Substitutions in a helical minibinder against an SCP2 domain

A phenylalanine on a helix, with a short strand beside it, marks this site on an SCP2 domain-containing protein from Actinomycetota.

The target sequence: MSDFLTDAWFAEIADRAASALVPEGVALTVEQIVEGDPAIRWQLRLGPDGVELDRDPSTDPDIRITTDREAATEIRAGNVSAQRAFLGGQLRIGGDIQALMANREALAALALALGLA

The starting 85-residue minibinder: GKEEILQALEDLYLEAIEEGDEDAQNILTILLIGLYLAEEPIDIDDEDEFEEVVEDLFRASKIHGYNVTKEKFREVFYEVVEKVR

Predicted complex (target, then binder):
């Protein structure tokens, strides 16, 4: 996969998202923010038409995942688990926690399909 | 297993909302996220492991800005364990 957070990386994510399967009845918008100068943010919108990647989001998400730049890089490299980053405060999850839990299997499957897990 | 623990946490989270118990809601949020992201199941019958998990998640609650006491945190966590057993 291309270098993390580059335009090429996002193009690969968009291609994988276009092929991702979303279980019937799932409608969820997840925003990811990698802090830094500048911060890099994007949304994945799960719905009946599949998964859409939006690099210029204007919609309030259901779930927001915020990760320090260094932690995001280390998680992507496989050096730090998401759980370890969460315990240390470098990864933060907010928004509709019930929606997160109700859709946890779909989100886990999507993360694997996109190479983000 | 992990699925049973996560289901118990969801049930208790809904109860905390219904009762208006904001401290329990915050604690259960940390537990839900922390255990959702866990790669390995917790052995709730291993007291040393149980205490380590409680301490890690309580510390995480403070780092994430939740203003809960350790006593309340342990109380909620014990309810989860009892519900799963």
């Amino acid at each position: 996969m291309s270098d993390f957070l580059t335009d090429a990386w996002f193009a690969e994510i968009a291609d994988r998202a276009a092929s991702a399967l979303v279980p019937e009845g799932v409608a969820l918008t997840v925003e990811q923010i990698v802090e830094g100068d500048p911060a890099i943010r994007w949304q994945l919108r799960l719905g009946p038409d599949g998964v859409e990647l939006d690099r210029d989001p204007s919609t309030d998400p259901d779930i927001r995942i915020t990760t320090d730049r260094e932690a995001a890089t280390e998680i992507r490299a496989g050096n730090v688990s998401a759980q370890r980053a969460f315990l240390g405060g470098q990864l933060r999850i907010g928004g509709d926690i019930q929606a997160l839990m109700a859709n946890r299997e779909a989100l886990a499957a999507l993360a694997l399909a996109l190479g983000l897990a | 297993g992990k699925e049973e623990i996560l289901q118990a946490l969801e049930d208790l989270y809904l109860e905390a909302i219904e009762e208006g118990d904001e401290d329990a809601q915050n604690i259960l949020t940390i537990l839900l996220i922390g255990l959702y992201l866990a790669e390995e199941p917790i052995d709730i019958d291993d007291e040393d492991e149980f205490e380590e998990v409680v301490e890690d998640l309580f510390r995480a609650s403070k780092i994430h800005g939740y203003n809960v006491t350790k006593e309340k945190f342990r109380e909620v966590f014990y309810e989860v364990v009892e519900k799963v057993r």

That phenylalanine, target Phe86, met the binder's second and third helices, while the first helix lay along target Gln98, Met101 and Arg104. Below, residues numbered 82 and above are the target's, and lower ones are the binder's unless stated. All structures and effects on binding came from computation, and none from experiment. Each variant was compared with the baseline, the best design up to that point.

The first variant combined E10Y and T29E. Glu10, in helix 1, had rested on Met101 and formed a salt bridge with Arg104, and Thr29, in helix 2, had touched Ile97. Predicted affinity increased, and this became the baseline. Tyr10 lay against Gln98 and Met101 and hydrogen-bonded to the Gln98 backbone, Glu29 stayed on Ile97, and Gln7 picked up a hydrogen bond to Arg104. The ring's broader contact may have outweighed the lost salt bridge, though neither substitution was tested alone.

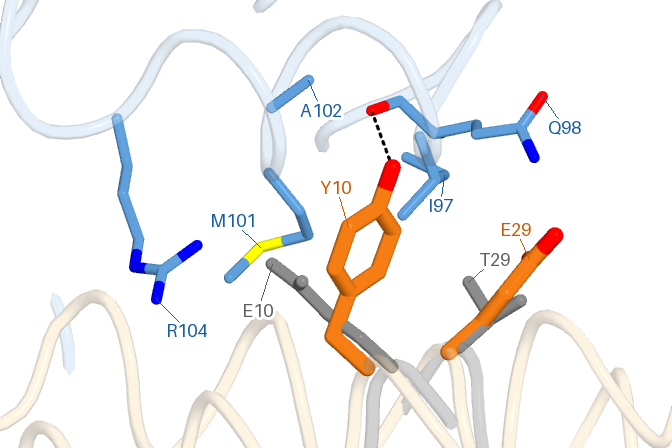
E10Y and T29E near target Ile97, Gln98, Met101 and Arg104, with old side chains gray, new ones orange and target residues blue. Only one of the repeated predictions is pictured each time, with dashes for its possible hydrogen bonds; a bond that most other predictions lack is treated as absent in the text.

Next came L6Y with H64F. Leu6 had only grazed Met101 and Arg104, whereas His64, in helix 3, had contacted Phe86 and Arg92 and hydrogen-bonded to the Phe86 backbone. The pair was computed to be strongly unfavorable. Tyr6 made fuller contact, but Phe64 kept only the packing against Phe86, and the Gln7 and Tyr10 hydrogen bonds disappeared. The lost polar contacts were a plausible cause.

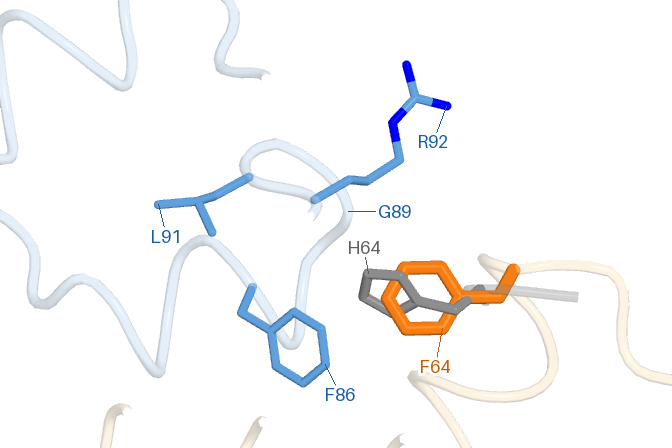
H64F beside target Phe86 and Arg92.

E29L and L37S both altered helix 2, where Glu29 had touched Ile97 and Leu37 had nestled among Ala82, Gln83, Phe86 and Ile93. Predicted affinity decreased sharply. Leu29 reached both Phe86 and Ile97, but Ser37 retained only Gln83, and Glu3 and Gln7 let go of Arg104. Serine was probably too small and polar for the patch that leucine had covered.

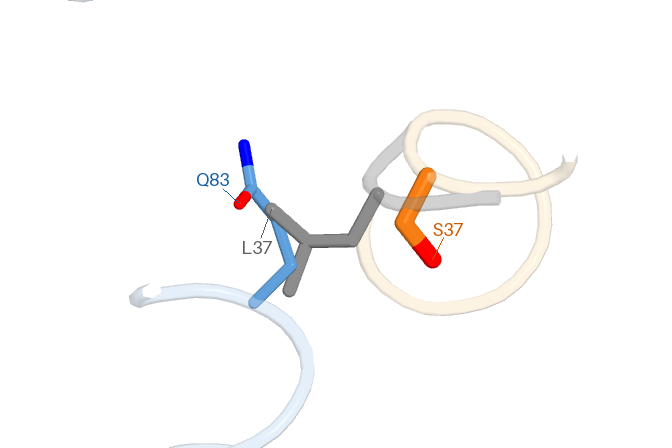
L37S near target Gln83, with the old binder laid onto the new pose.

G34S was paired with H64E. The Gly34 backbone had hydrogen-bonded to Gln83, and His64 had engaged Phe86 and Arg92. The computed effect was unfavorable. Ser34 kept the backbone bond, added another to Gln83 and touched Phe86, while Glu64 scarcely reached the target. Losing the histidine's contacts seemed to cost more than the serine supplied.

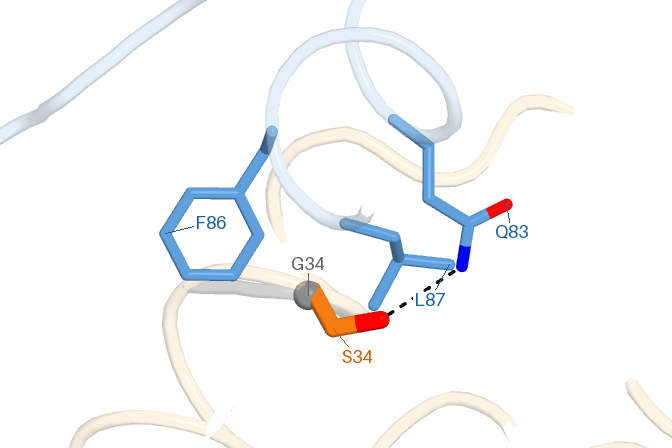
G34S with target Gln83, Phe86 and Leu87.

Y13K and I30L replaced a tyrosine lying on Ile97 and Gln98 and an isoleucine at the fringe of Phe86. A large decrease in predicted affinity followed. Leu30 settled against Phe86, but Lys13 found no steady partner, and the Gln7 and Tyr10 hydrogen bonds were lost. Removing the ring may have loosened helix 1 on the target.

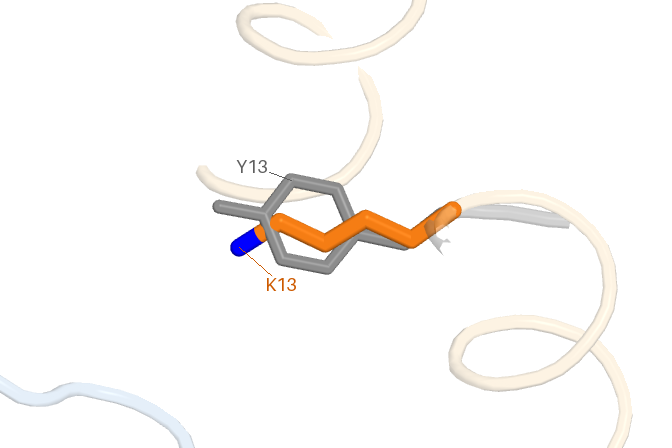
Y13K, with the old binder laid onto the new pose and no target residue close enough to draw.

E3L, alone, changed a glutamate that had paired with Arg104 while sitting near the like charge of Glu105. It was computed to be unfavorable. Leu3 made no lasting contact, and Tyr10 lost its hydrogen bond, suggesting that the salt bridge was worth more than relief from the repulsion.

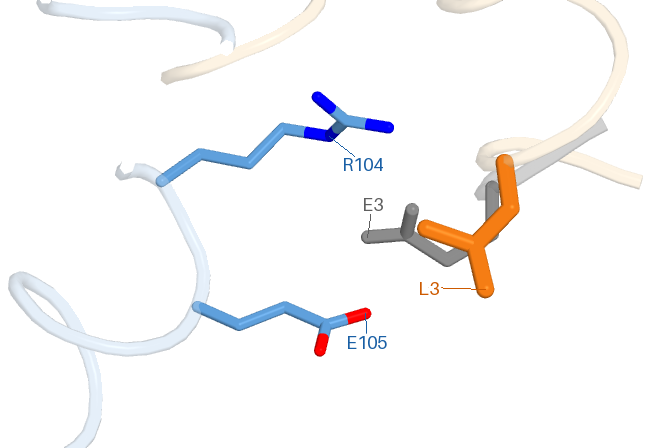
E3L near target Arg104 and Glu105.

I33W enlarged a helix 2 residue seated on Phe86 and Ile93. Predicted affinity decreased. Tryptophan kept both partners and also reached the target's Ile63, Gly94, Gly95, Ile97 and Leu100, yet the Gln7 and Tyr10 hydrogen bonds and the contact of Tyr13 with Gln98 vanished. The bulky ring may have been accommodated at the expense of helix 1.

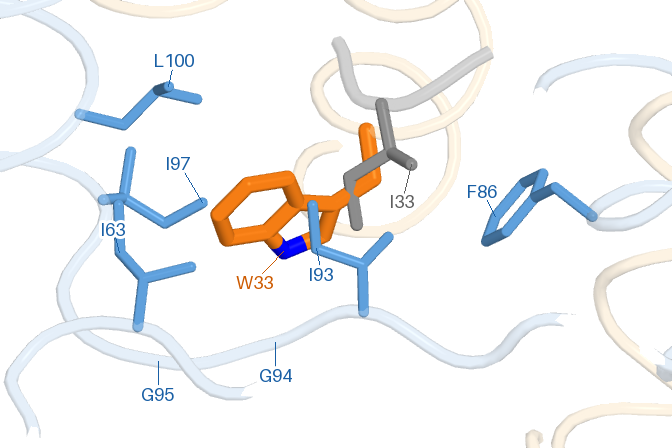
I33W among target Phe86, Ile93, Ile97 and Leu100.

In the variant with L32I and H64L, the old residues had touched Met101 and the Phe86 and Arg92 pair, respectively. The result was computed to be very unfavorable. Ile32 added contact with Ile97, but Leu64 lost Arg92 and the backbone hydrogen bond, and helix 1 again shed its hydrogen bonds. A purely nonpolar side chain appeared to be a poor substitute for the histidine.

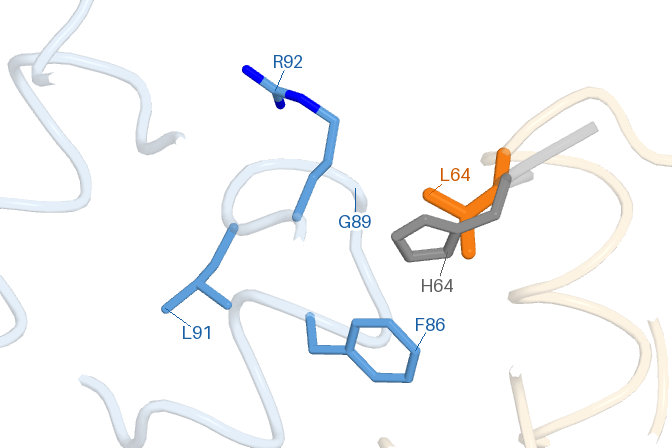
H64L facing target Phe86 and Arg92.

Y10K and I63Y replaced the tyrosine on Gln98 and Met101 and a helix 3 isoleucine on Gly88. Here predicted affinity decreased. Tyr63 extended to Gly89, while Lys10 gave up the ring's contacts and brought a positive charge near Arg104. Lost packing and repulsion could both have contributed.

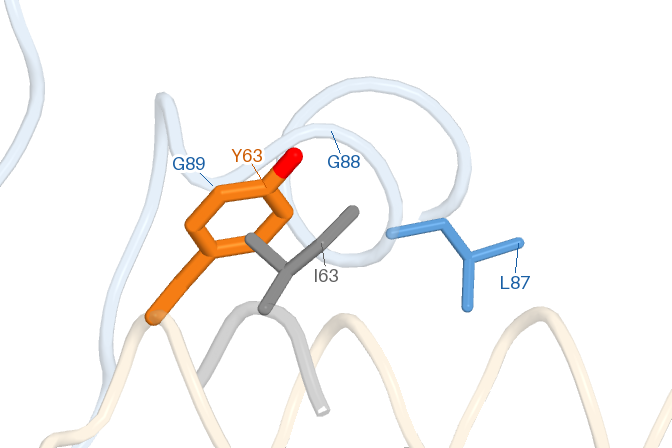
I63Y over target Leu87, Gly88 and Gly89.

Y10R and H64Y exchanged two residues that had hydrogen-bonded to the target backbone, at Gln98 and Phe86 respectively. Predicted affinity decreased steeply. Arg10 touched Met101 and Ala102 but sat close to Arg104, which lost its bond to Gln7. Tyr64 preserved the histidine's contacts and added a hydrogen bond to the Leu91 backbone. Repulsion at position 10 was therefore the more visible explanation, although the larger ring at 64 could not be cleared of blame.

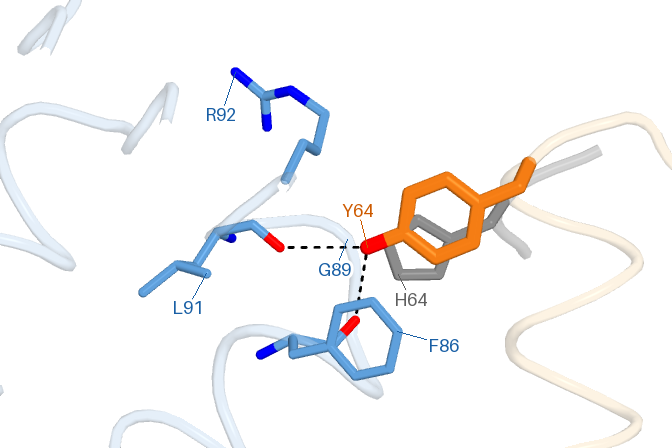
H64Y with target Phe86, Leu91 and Arg92.

L32F changed only the helix 2 leucine resting on Met101. It was computed to be favorable and was carried into the baseline. Phe32 spanned Leu100, Met101 and Arg104, and the helix 1 contacts shifted: Leu6 met Arg104, Tyr13 traded Ile97 for Met101, and Tyr10 left Gln98 for Ala102. A flat ring probably covered these long side chains better than leucine had. The Tyr10 hydrogen bond was lost too, so it was apparently dispensable.

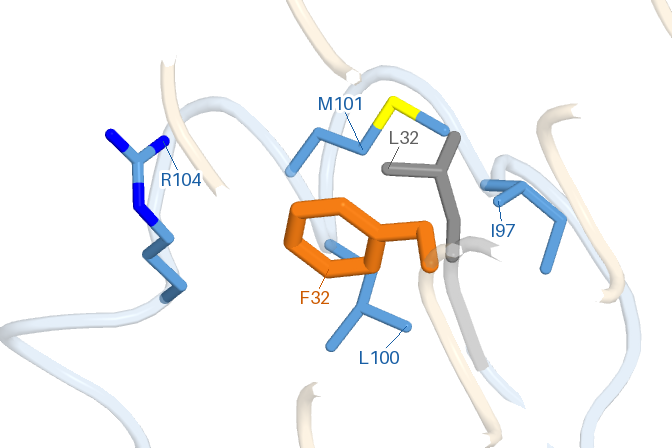
L32F beside target Leu100, Met101 and Arg104.

E3N came with A38P. Glu3 had held its salt bridge to Arg104, and Ala38, in a loop, had brushed Gln83. The combination decreased predicted affinity. Asn3 hydrogen-bonded to Arg104, and Pro38 made a backbone-to-backbone hydrogen bond with Gln83. As with E3L, removing the negative charge was a likely cost, though proline may also have strained the loop.

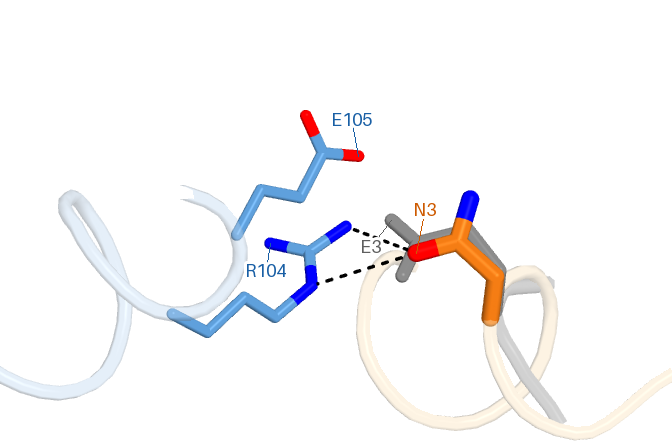
E3N next to target Arg104 and Glu105.

L28V and A60K altered a leucine in marginal contact with Met101 and a helix 3 alanine set against Leu87. Their computed effect was strongly unfavorable. Val28 remained marginal, Lys60 still touched Leu87, and His64 lost its contact with Arg92. These small changes hardly explained so large a drop, but a long, charged side chain may have fitted poorly where alanine had sat.

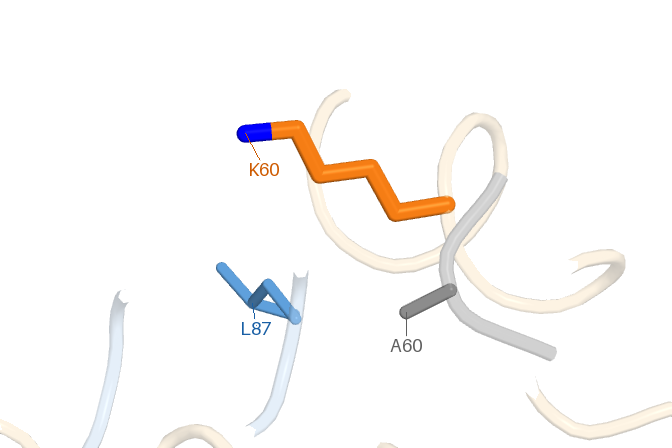
A60K against target Leu87.

L6Y returned, now with L14T. Leu6 had leaned on Arg104, and Leu14 on Gln98. Predicted affinity decreased relative to the baseline. Tyr6 stayed on Arg104 and Thr14 hydrogen-bonded to Gln98, but Gln7 lost Arg104, Tyr10 lost Ala102 and Leu57 lost Leu87. Both Tyr6 variants lacked the Gln7 bond, which could reflect crowding, though many other variants lost it as well.

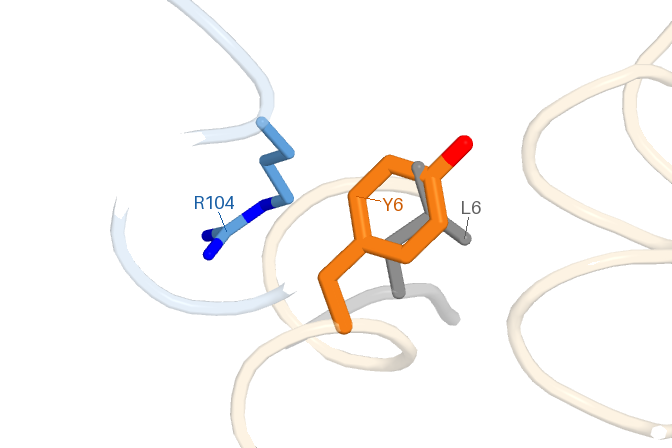
L6Y alongside target Arg104.

Q7D and Y10I replaced the glutamine bonded to Arg104 and the tyrosine covering Met101 and Ala102. This variant was computed to be unfavorable. Asp7 formed a salt bridge with Arg104, but Ile10 reached only Met101, and Leu14 came away from Gln98. The added charge pair seemingly could not make up for the reduced packing.

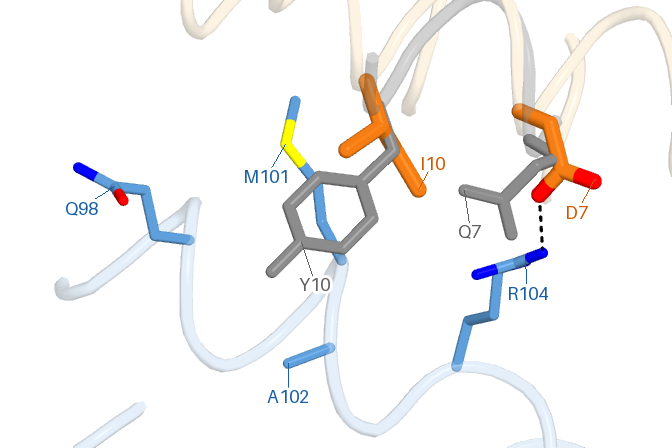
Q7D and Y10I near target Gln98, Met101, Ala102 and Arg104.

L28E and L57H put polar residues in place of two leucines, one skimming Met101 and the other, in helix 3, touching Leu87. Predicted affinity increased, and both were kept. Glu28 and His57 made much the same contacts as their predecessors, while Ile30 closed on Phe86 and Phe32 lost Leu100. The contacts offered no clear explanation, and neither substitution could be credited alone.

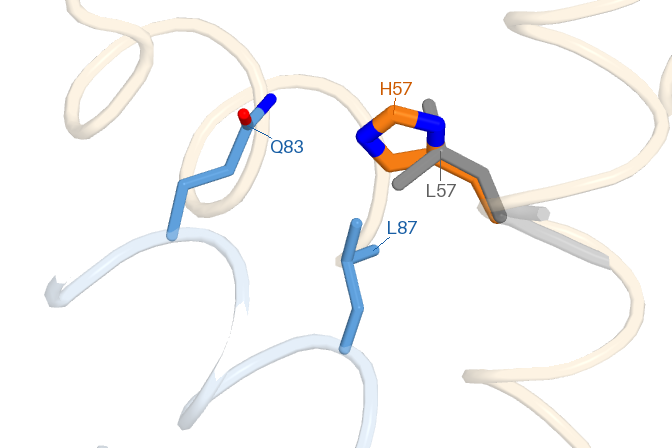
L57H near target Gln83 and Leu87.

That variant was the best overall, carrying E10Y, L28E, T29E, L32F and L57H. Its interface was modelled with confidence, and its predicted affinity was far above that of the start.

The final sequence: GKEEILQALYDLYLEAIEEGDEDAQNIEEILFIGLYLAEEPIDIDDEDEFEEVVEDHFRASKIHGYNVTKEKFREVFYEVVEKVR

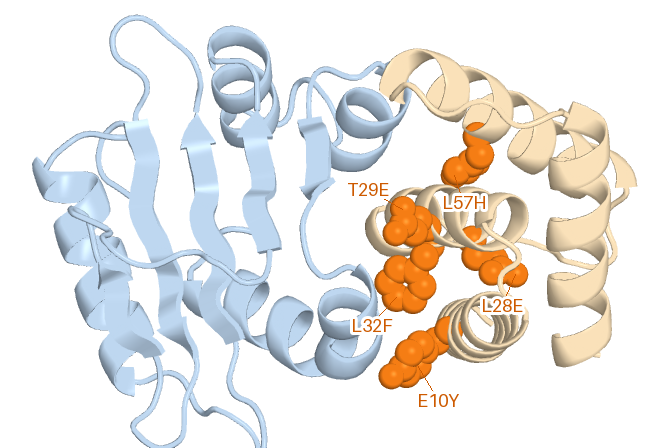
The final complex, with the target pale blue, the binder pale orange and side chains that differ from the start as orange spheres.

Taken together, the predictions favored a nonpolar core on binder helix 2, with Ile30, Ile33 and Leu37 around target Phe86 and an aromatic ring at 32 against Met101 and Arg104, the only gain traced to a single substitution. Hydrogen bonds flanked this core, from the Gly34 backbone to Gln83 and from Tyr36 to the backbone of Arg104 and Ala108. On helix 1 the predictions favored tyrosines at 10 and 13 over Met101 and an acidic residue at 3 facing Arg104. On helix 3 they favored a small residue at 60 against Leu87 and histidine at 64 bonded to the Phe86 backbone.

They disfavored tryptophan at 33 and loss of the charge at 3. On the weaker evidence of paired substitutions, they also argued against positive charge at 10, 13 or 60, tyrosine at 6, serine at 37 and every tested replacement of His64.